Student: A phenylalanine sits near the end of the target's chain. What surrounds it?

Tutor: It lies on a strand of a metazoan DJ-1/PfpI domain-containing protein, beside the site where an 81-residue minibinder is modelled. Every structure and effect on binding here is a computational judgement, not a measurement.

Student: Here are the sequences.

Target: MTTKRVGILAEFNYEDLELWYPYYRLREEGFETFTIGPEQGKTYNSKHGYPCKAEVGIDDVNHEDLAALIIPGGFAPDYWRRDKRFLDLVKNMYQSGMYTRIAFRTT

Starting binder: EYEIVIEYRDGPEVLEKLAADDEDEKAASPAPNSAILTFDRDDDGDLVFEIAGAPPGSRLYRVFRDIVLTLAEMELDEENQ

In silico complex, binder last:
């Protein structure tokens, strides 16, 4: 039986809790999590200077091996939108079709 | 003071540009083996969370929702300080 892993995108200026909270919360539930960056082994600092080492490089990621993909916010999305490799990964994950949007608005 | 809006969609706008055919909607679709949790902010600066590919009721969906609600509550606590 193959256990699929959860990938979490890491890039410069990522939002700290949007990367690290899912990272550890999913591990608490028994999933295996790992970080994906542009270059394996390179360190990407959050918007608050906290380092995240990319455990896997984007060139080595196959969407078929992932149970899930986590995409943190902050300034990291600007880098993703400019890199076809990340766009292709996201596209392949989304082709299942269904999603739920949760919006949190103050009034 | 706040509201939570839950929507079901076929996918994000970026994927709509790439789709050529209509989606094959059959009986209750089996849960896909892959899911995405995305964090964003709308034009008003409010947190928006998207969960794709994980059907409601699945274990992964429940964990994603727990993550989303926890982070949303932390955002509210910061605004009240």
């Amino acid at each position: 039986m193959t256990t699929k892993r959860v990938g979490i995108l890491a890039e410069f200026n990522y939002e700290d809790l949007e990367l690290w909270y899912p990272y550890y919360r999913l591990r608490e539930e028994g999933f295996e999590t790992f970080t994906i960056g542009p270059e394996q082994g390179k360190t990407y600092n959050s918007k608050h200077g906290y380092p995240c080492k990319a455990e896997v490089g984007i060139d080595d990621v196959n969407h078929e091996d992932l149970a899930a993909l986590i995409i943190p916010g902050g300034f990291a999305p600007d880098y993703w939108r400019r890199d076809k490799r990340f766009l292709d990964l996201v596209k392949n994950m989304y082709q299942s079709g269904m999603y739920t949007r949760i919006a949190f608005r103050t009034t | 003071e706040y509201e939570i809006v839950i929507e079901y969609r076929d996918g994000p706008e970026v994927l709509e540009k790439l789709a050529a055919d209509d989606e094959d909607e059959k009986a209750a679709s089996p849960a896909p083996n892959s899911a995405i949790l995305t964090f964003d902010r709308d034009d008003d600066g409010d947190l928006v969370f998207e969960i794709a590919g994980a059907p409601p009721g699945s274990r992964l969906y429940r964990v994603f929702r727990d993550i989303v609600l926890t982070l949303a509550e932390m955002e509210l606590d910061e605004e009240n300080q």

How do they fit together?

Tutor: That phenylalanine is target F104. The binder's first and third strands pair with the target strand carrying it, and its second strand pairs with target A67 to I71. Its second helix lies against target L17 to E29. Each variant mutates the binder and is compared with the baseline, the best design so far.

Student: What does T38->F + F39->K do?

Tutor: It is predicted to be neutral, so the baseline stands. F38 touches target I71, as threonine does. K39 forms a salt bridge with target E18 but gives up packing on P22 and P72 and a backbone hydrogen bond to I71, perhaps an even trade.

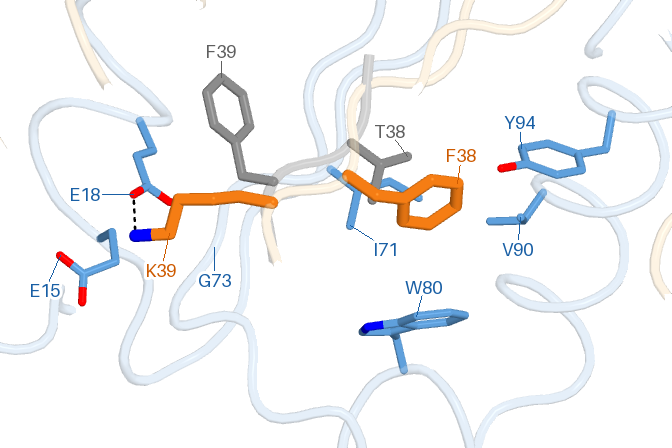
T38->F + F39->K near target E18 and I71, with old side chains gray, new ones orange and target residues blue. These views use one predicted model apiece and draw its polar contacts as dashes; some don't hold up in repeat predictions, and the text doesn't count them.

Student: And D66->P?

Tutor: The modelled interface improves, and this becomes the baseline. The second helix loses its salt bridge to target R25, and proline makes no lasting contact, while the first strand gains packing on target M98, I102 and T107. Proline may reseat the helix, but the local contacts don't explain the gain.

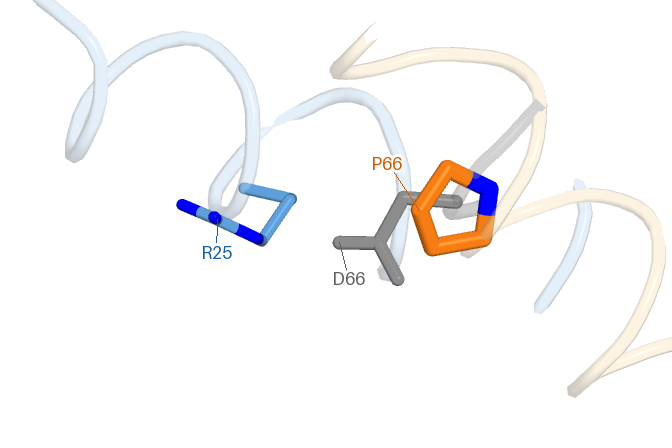
D66->P beside target R25.

Student: What about L69->I + L71->H?

Tutor: It ranks far worse, with no reliable placement of the binder. In the baseline, these helix leucines cover target I102 and the L17, E18 and Y21 patch, respectively. Polar histidine may suit that patch poorly, or branched isoleucine may strain the helix.

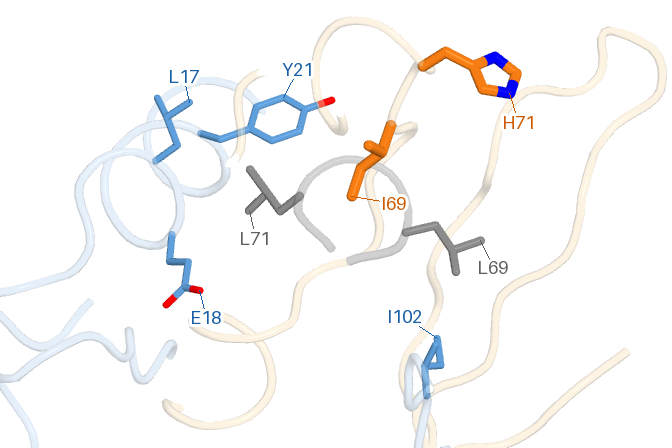
L69->I + L71->H overlaid on the baseline pose, near target L17, E18, Y21 and I102.

Student: How does P30->R + S34->T fare?

Tutor: Predicted affinity falls sharply. In this loop, P30 grazes target Q95 and S96, while S34 rests on M93 and hydrogen-bonds to Q95. Neither replacement holds a contact, suggesting the loop loses its anchorage.

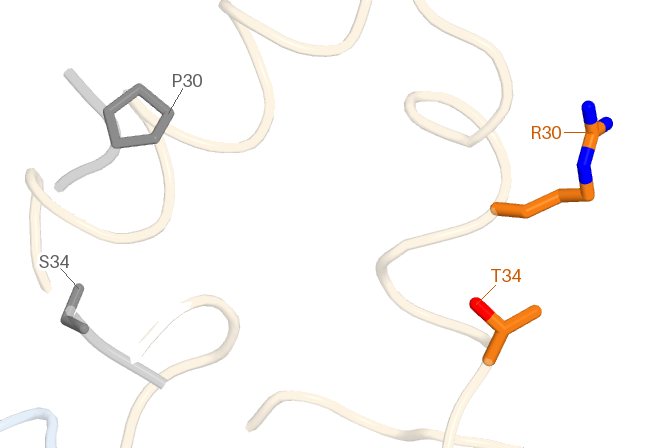
P30->R + S34->T, with the old binder overlaid on the new pose and no target residue close enough to draw.

Student: And A27->R + L60->V?

Tutor: That is predicted to be severely damaging, and the pose becomes uncertain. Loop residue A27 has no regular partner, whereas L60 in the second helix meets target F31. Valine may be too short, though arginine could also be responsible.

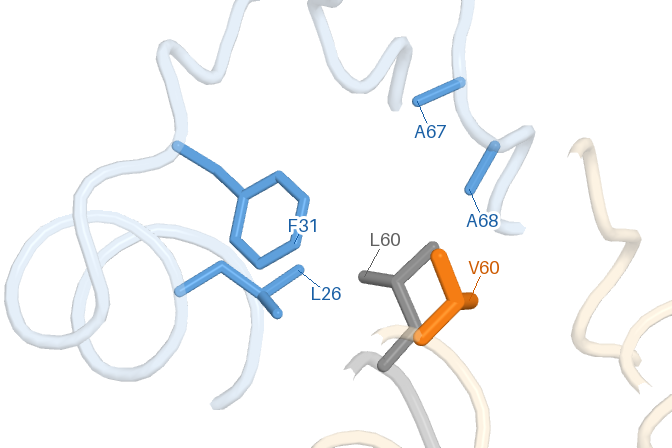
L60->V near target L26 and F31.

Student: What happens with I6->E + I36->V?

Tutor: It ranks better, and both mutations carry forward. On the first strand, E6 keeps target I102 and adds T100, plausibly using the nonpolar stem of its side chain. On the second, V36 still meets target I71 and M93, with less contact to Y94. Their contributions can't be separated.

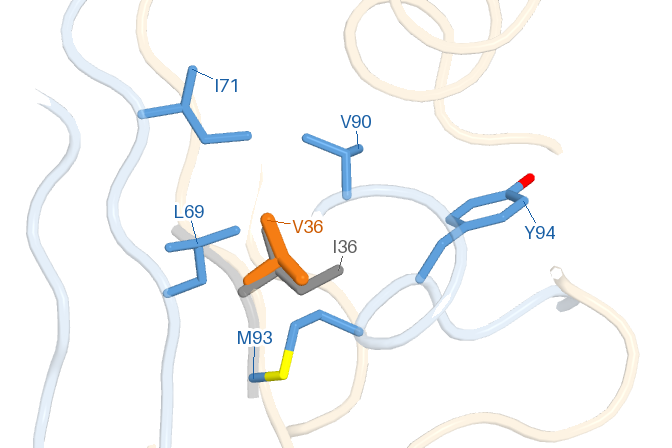
I36->V among target I71, M93 and Y94.

Student: And L69->F?

Tutor: It is predicted to be tolerated, without displacing the baseline. Leucine here touches target F104, and the larger ring reaches I102 as well. There seems to be room, but no reward for filling it.

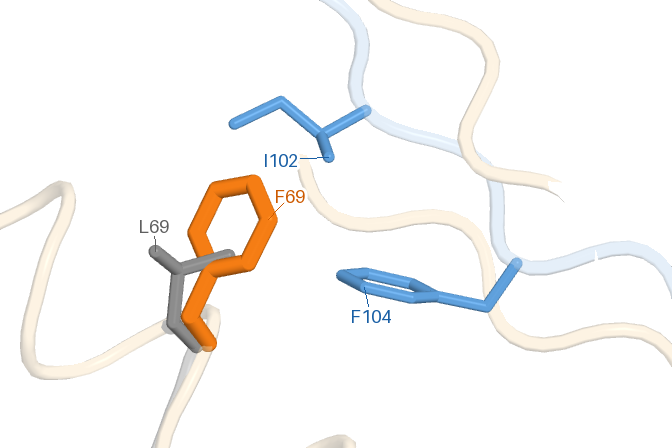
L69->F beside target I102 and F104.

Student: What about E1->D + L37->F?

Tutor: The modelled interface deteriorates greatly. Both positions keep their backbone hydrogen bonds, and F37 adds target A68 to its packing on I70. Binder Y8, D10 and T38 lose contacts, so the ring may disturb the strands, but the size of the drop is unexplained.

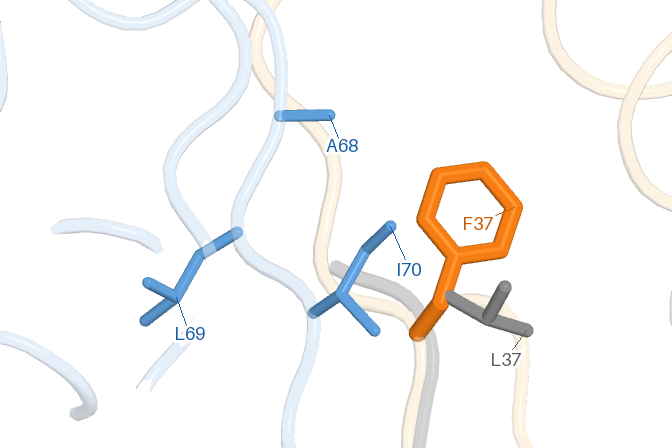
L37->F near target A68, L69 and I70.

Student: How does K26->E + L71->I do?

Tutor: Predicted affinity rises, making this the baseline. Binder I71 retains target L17, Y21 and P22 and adds E18. Loop position 26 has no stable partner either way, but nearby D24 gains a salt bridge to target K84. Better helix packing or a more negative loop could each help.

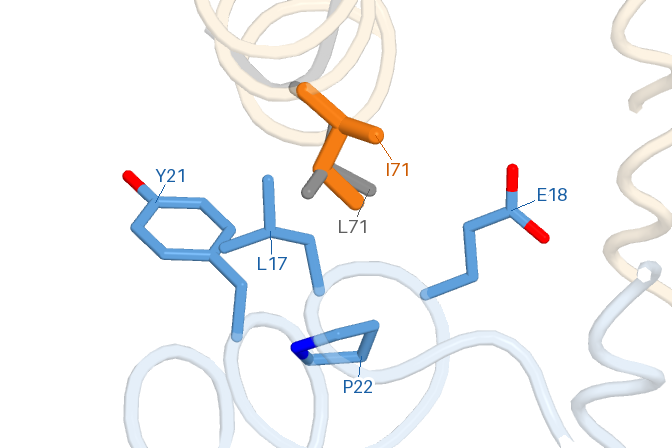
L71->I against target L17, E18, Y21 and P22.

Student: And S29->P + T70->R?

Tutor: The ranking barely moves, so neither is kept. The loop loses a backbone hydrogen bond to target H63. In the helix, R70 lies on target Y21 as threonine does, so that ring seems to accept quite different neighbours.

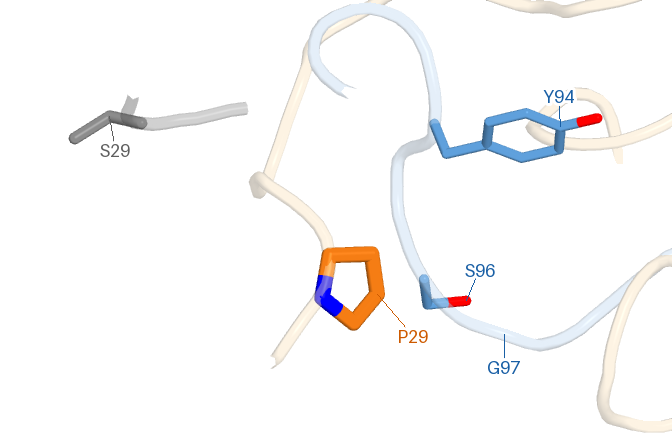
S29->P near target Y94, S96 and G97, with the old binder overlaid on the new pose.

Student: What does V36->D + L37->M do?

Tutor: It is predicted to be strongly deleterious, leaving no dependable pose. In the baseline, V36 nestles against target I71, M93 and Y94, and L37 against I70. Burying aspartate's charge there is the likely problem, although methionine may contribute.

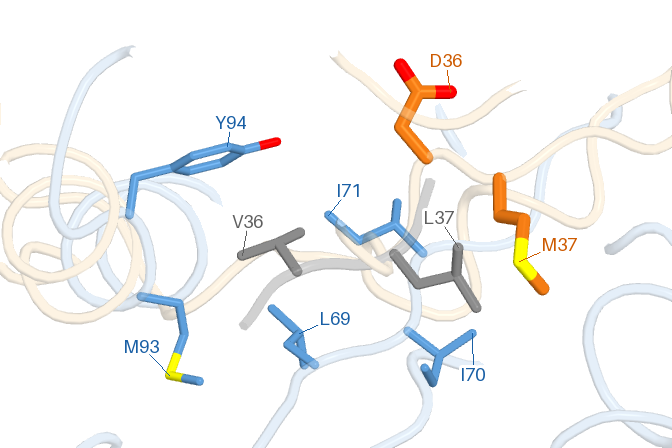
V36->D + L37->M overlaid on the baseline pose, near target I70, I71, M93 and Y94.

Student: And D46->I + E78->I?

Tutor: This ranks worse. On the third strand, I46 adds target A103 to F104 and R105, while I78 only brushes L17. Binder F64 and I71 lose target I70 and L17, respectively. Removing a negative charge beside R105 may also cost something.

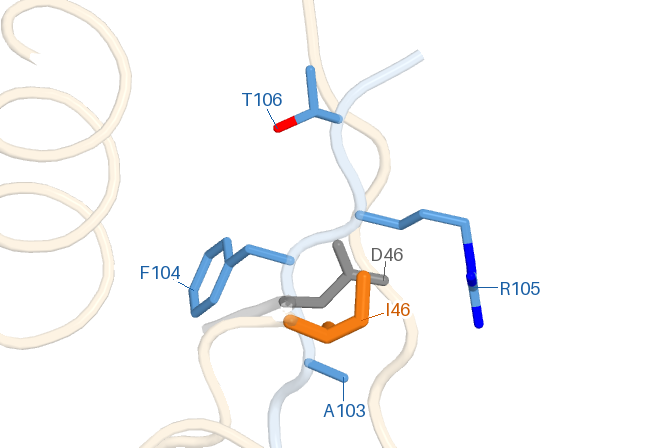
D46->I beside target A103, F104 and R105.

Student: What about L15->K + A35->P?

Tutor: Predicted affinity falls. L15 in the first helix lies against target K91 and Y94, contacts that lysine loses, perhaps through charge repulsion. P35 loses the backbone hydrogen bond to target A67, consistent with proline having no amide hydrogen to donate.

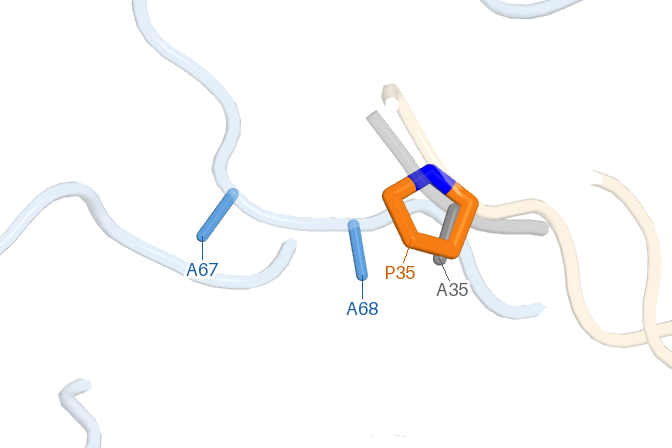
A35->P next to target A67 and A68.

Student: And P30->R + L69->F?

Tutor: Together they are predicted to be neutral, and the baseline stays. F69 again spans target I102 and F104, while R30 only skims Q95, where proline packs. This casts suspicion on S34->T in the earlier loop variant, though the baseline and partner mutation differ.

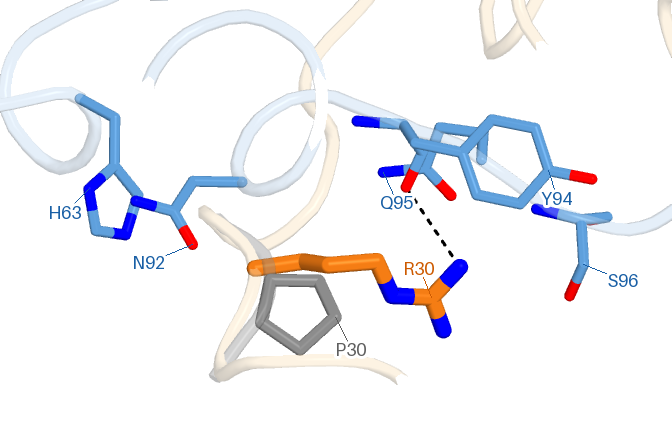
P30->R near target H63, N92 and Q95.

Student: How does R9->I fare?

Tutor: The modelled interface deteriorates. Isoleucine removes a like-charge pairing with target R101 and keeps the packing and backbone bond. However, neighbouring binder Y8 and D10 lose contacts along target G97 to Y99, suggesting this end of the strand loosens.

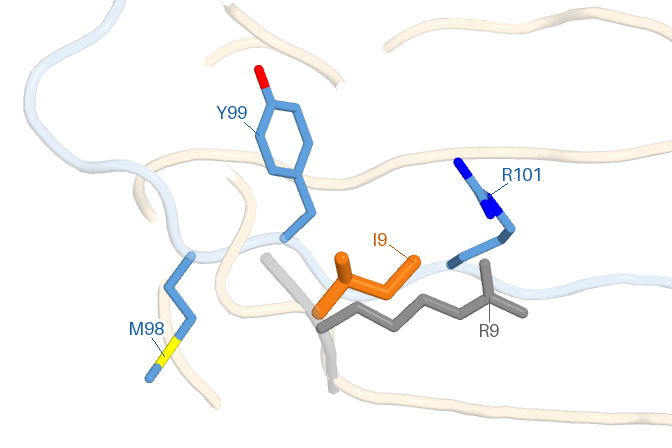
R9->I near target M98, Y99 and R101.

Student: And D46->N + L47->M?

Tutor: It is predicted to be deleterious. M47 preserves leucine's backbone bond and packing with target F104, but N46 loses F104 and touches only R105. Both variants that neutralise D46 rank worse, hinting that its charge matters, though neither changes it alone.

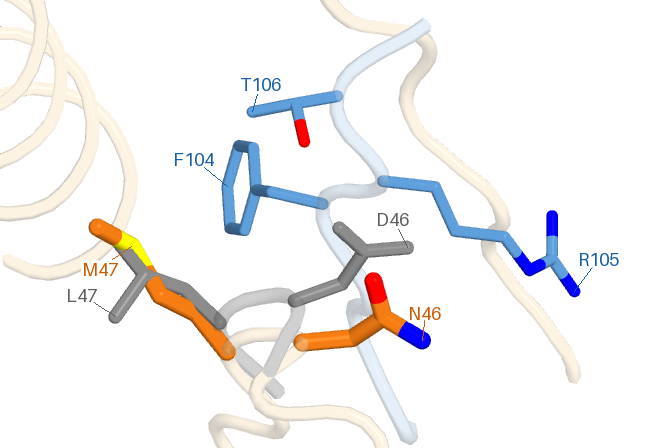
D46->N + L47->M beside target F104, R105 and T106.

Student: What about M74->V?

Tutor: It ranks far worse, and the binder has no convincing pose. M74 extends from the second helix to target L17. Valine is shorter and less suited to helices, so it may lose both reach and local structure.

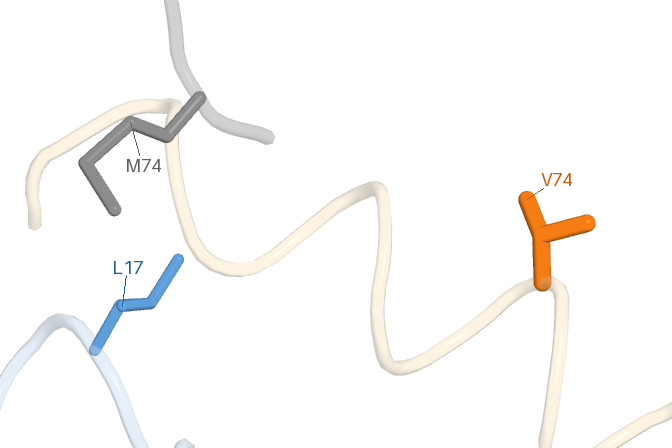
M74->V overlaid on the baseline pose, near target L17.

Student: Which design comes out best?

Tutor: The one carrying I6->E + K26->E + I36->V + D66->P + L71->I. It ranks far better than the start, with a confidently predicted interface.

Best design: EYEIVEEYRDGPEVLEKLAADDEDEEAASPAPNSAVLTFDRDDDGDLVFEIAGAPPGSRLYRVFRPIVLTIAEMELDEENQ

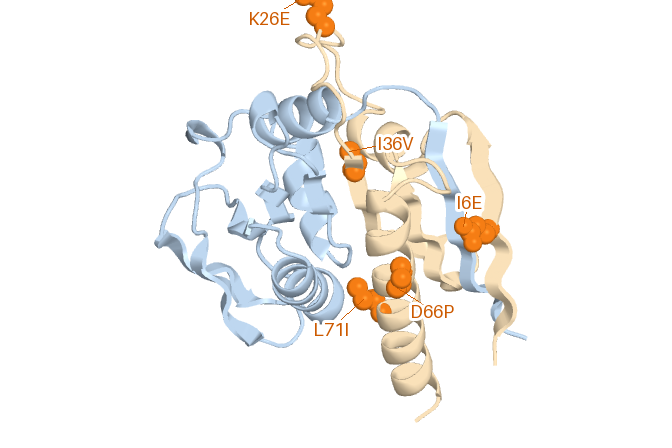
The whole final complex, with the target pale blue, the binder pale orange and changed side chains as orange spheres.

Student: So what does this target want from a binder?

Tutor: The predictions favor backbone pairing on both sides of the target's G97 to T107 stretch, and along its A67 to I71. Target F104 gathers hydrophobic binder side chains, including Y2, I4, L47, F49 and L69.

They also favor modest aliphatic residues at binder 36 and 37, and a hydrophobic face on the second helix: L60, F64, I67, isoleucine at 71 and the long M74, covering target L17 through F31. Proline is preferred to aspartate at binder 66, and arginine to isoleucine at 9. Binder L15, S34 and D46 look worth keeping, though that evidence comes from paired mutations.

With the same caveat, avoid charge at binder 36, a ring at 37, proline at 35 and a polar residue at 71. Valine at 74 is predicted to be damaging on its own. An extra contact or salt bridge does not reliably raise predicted affinity.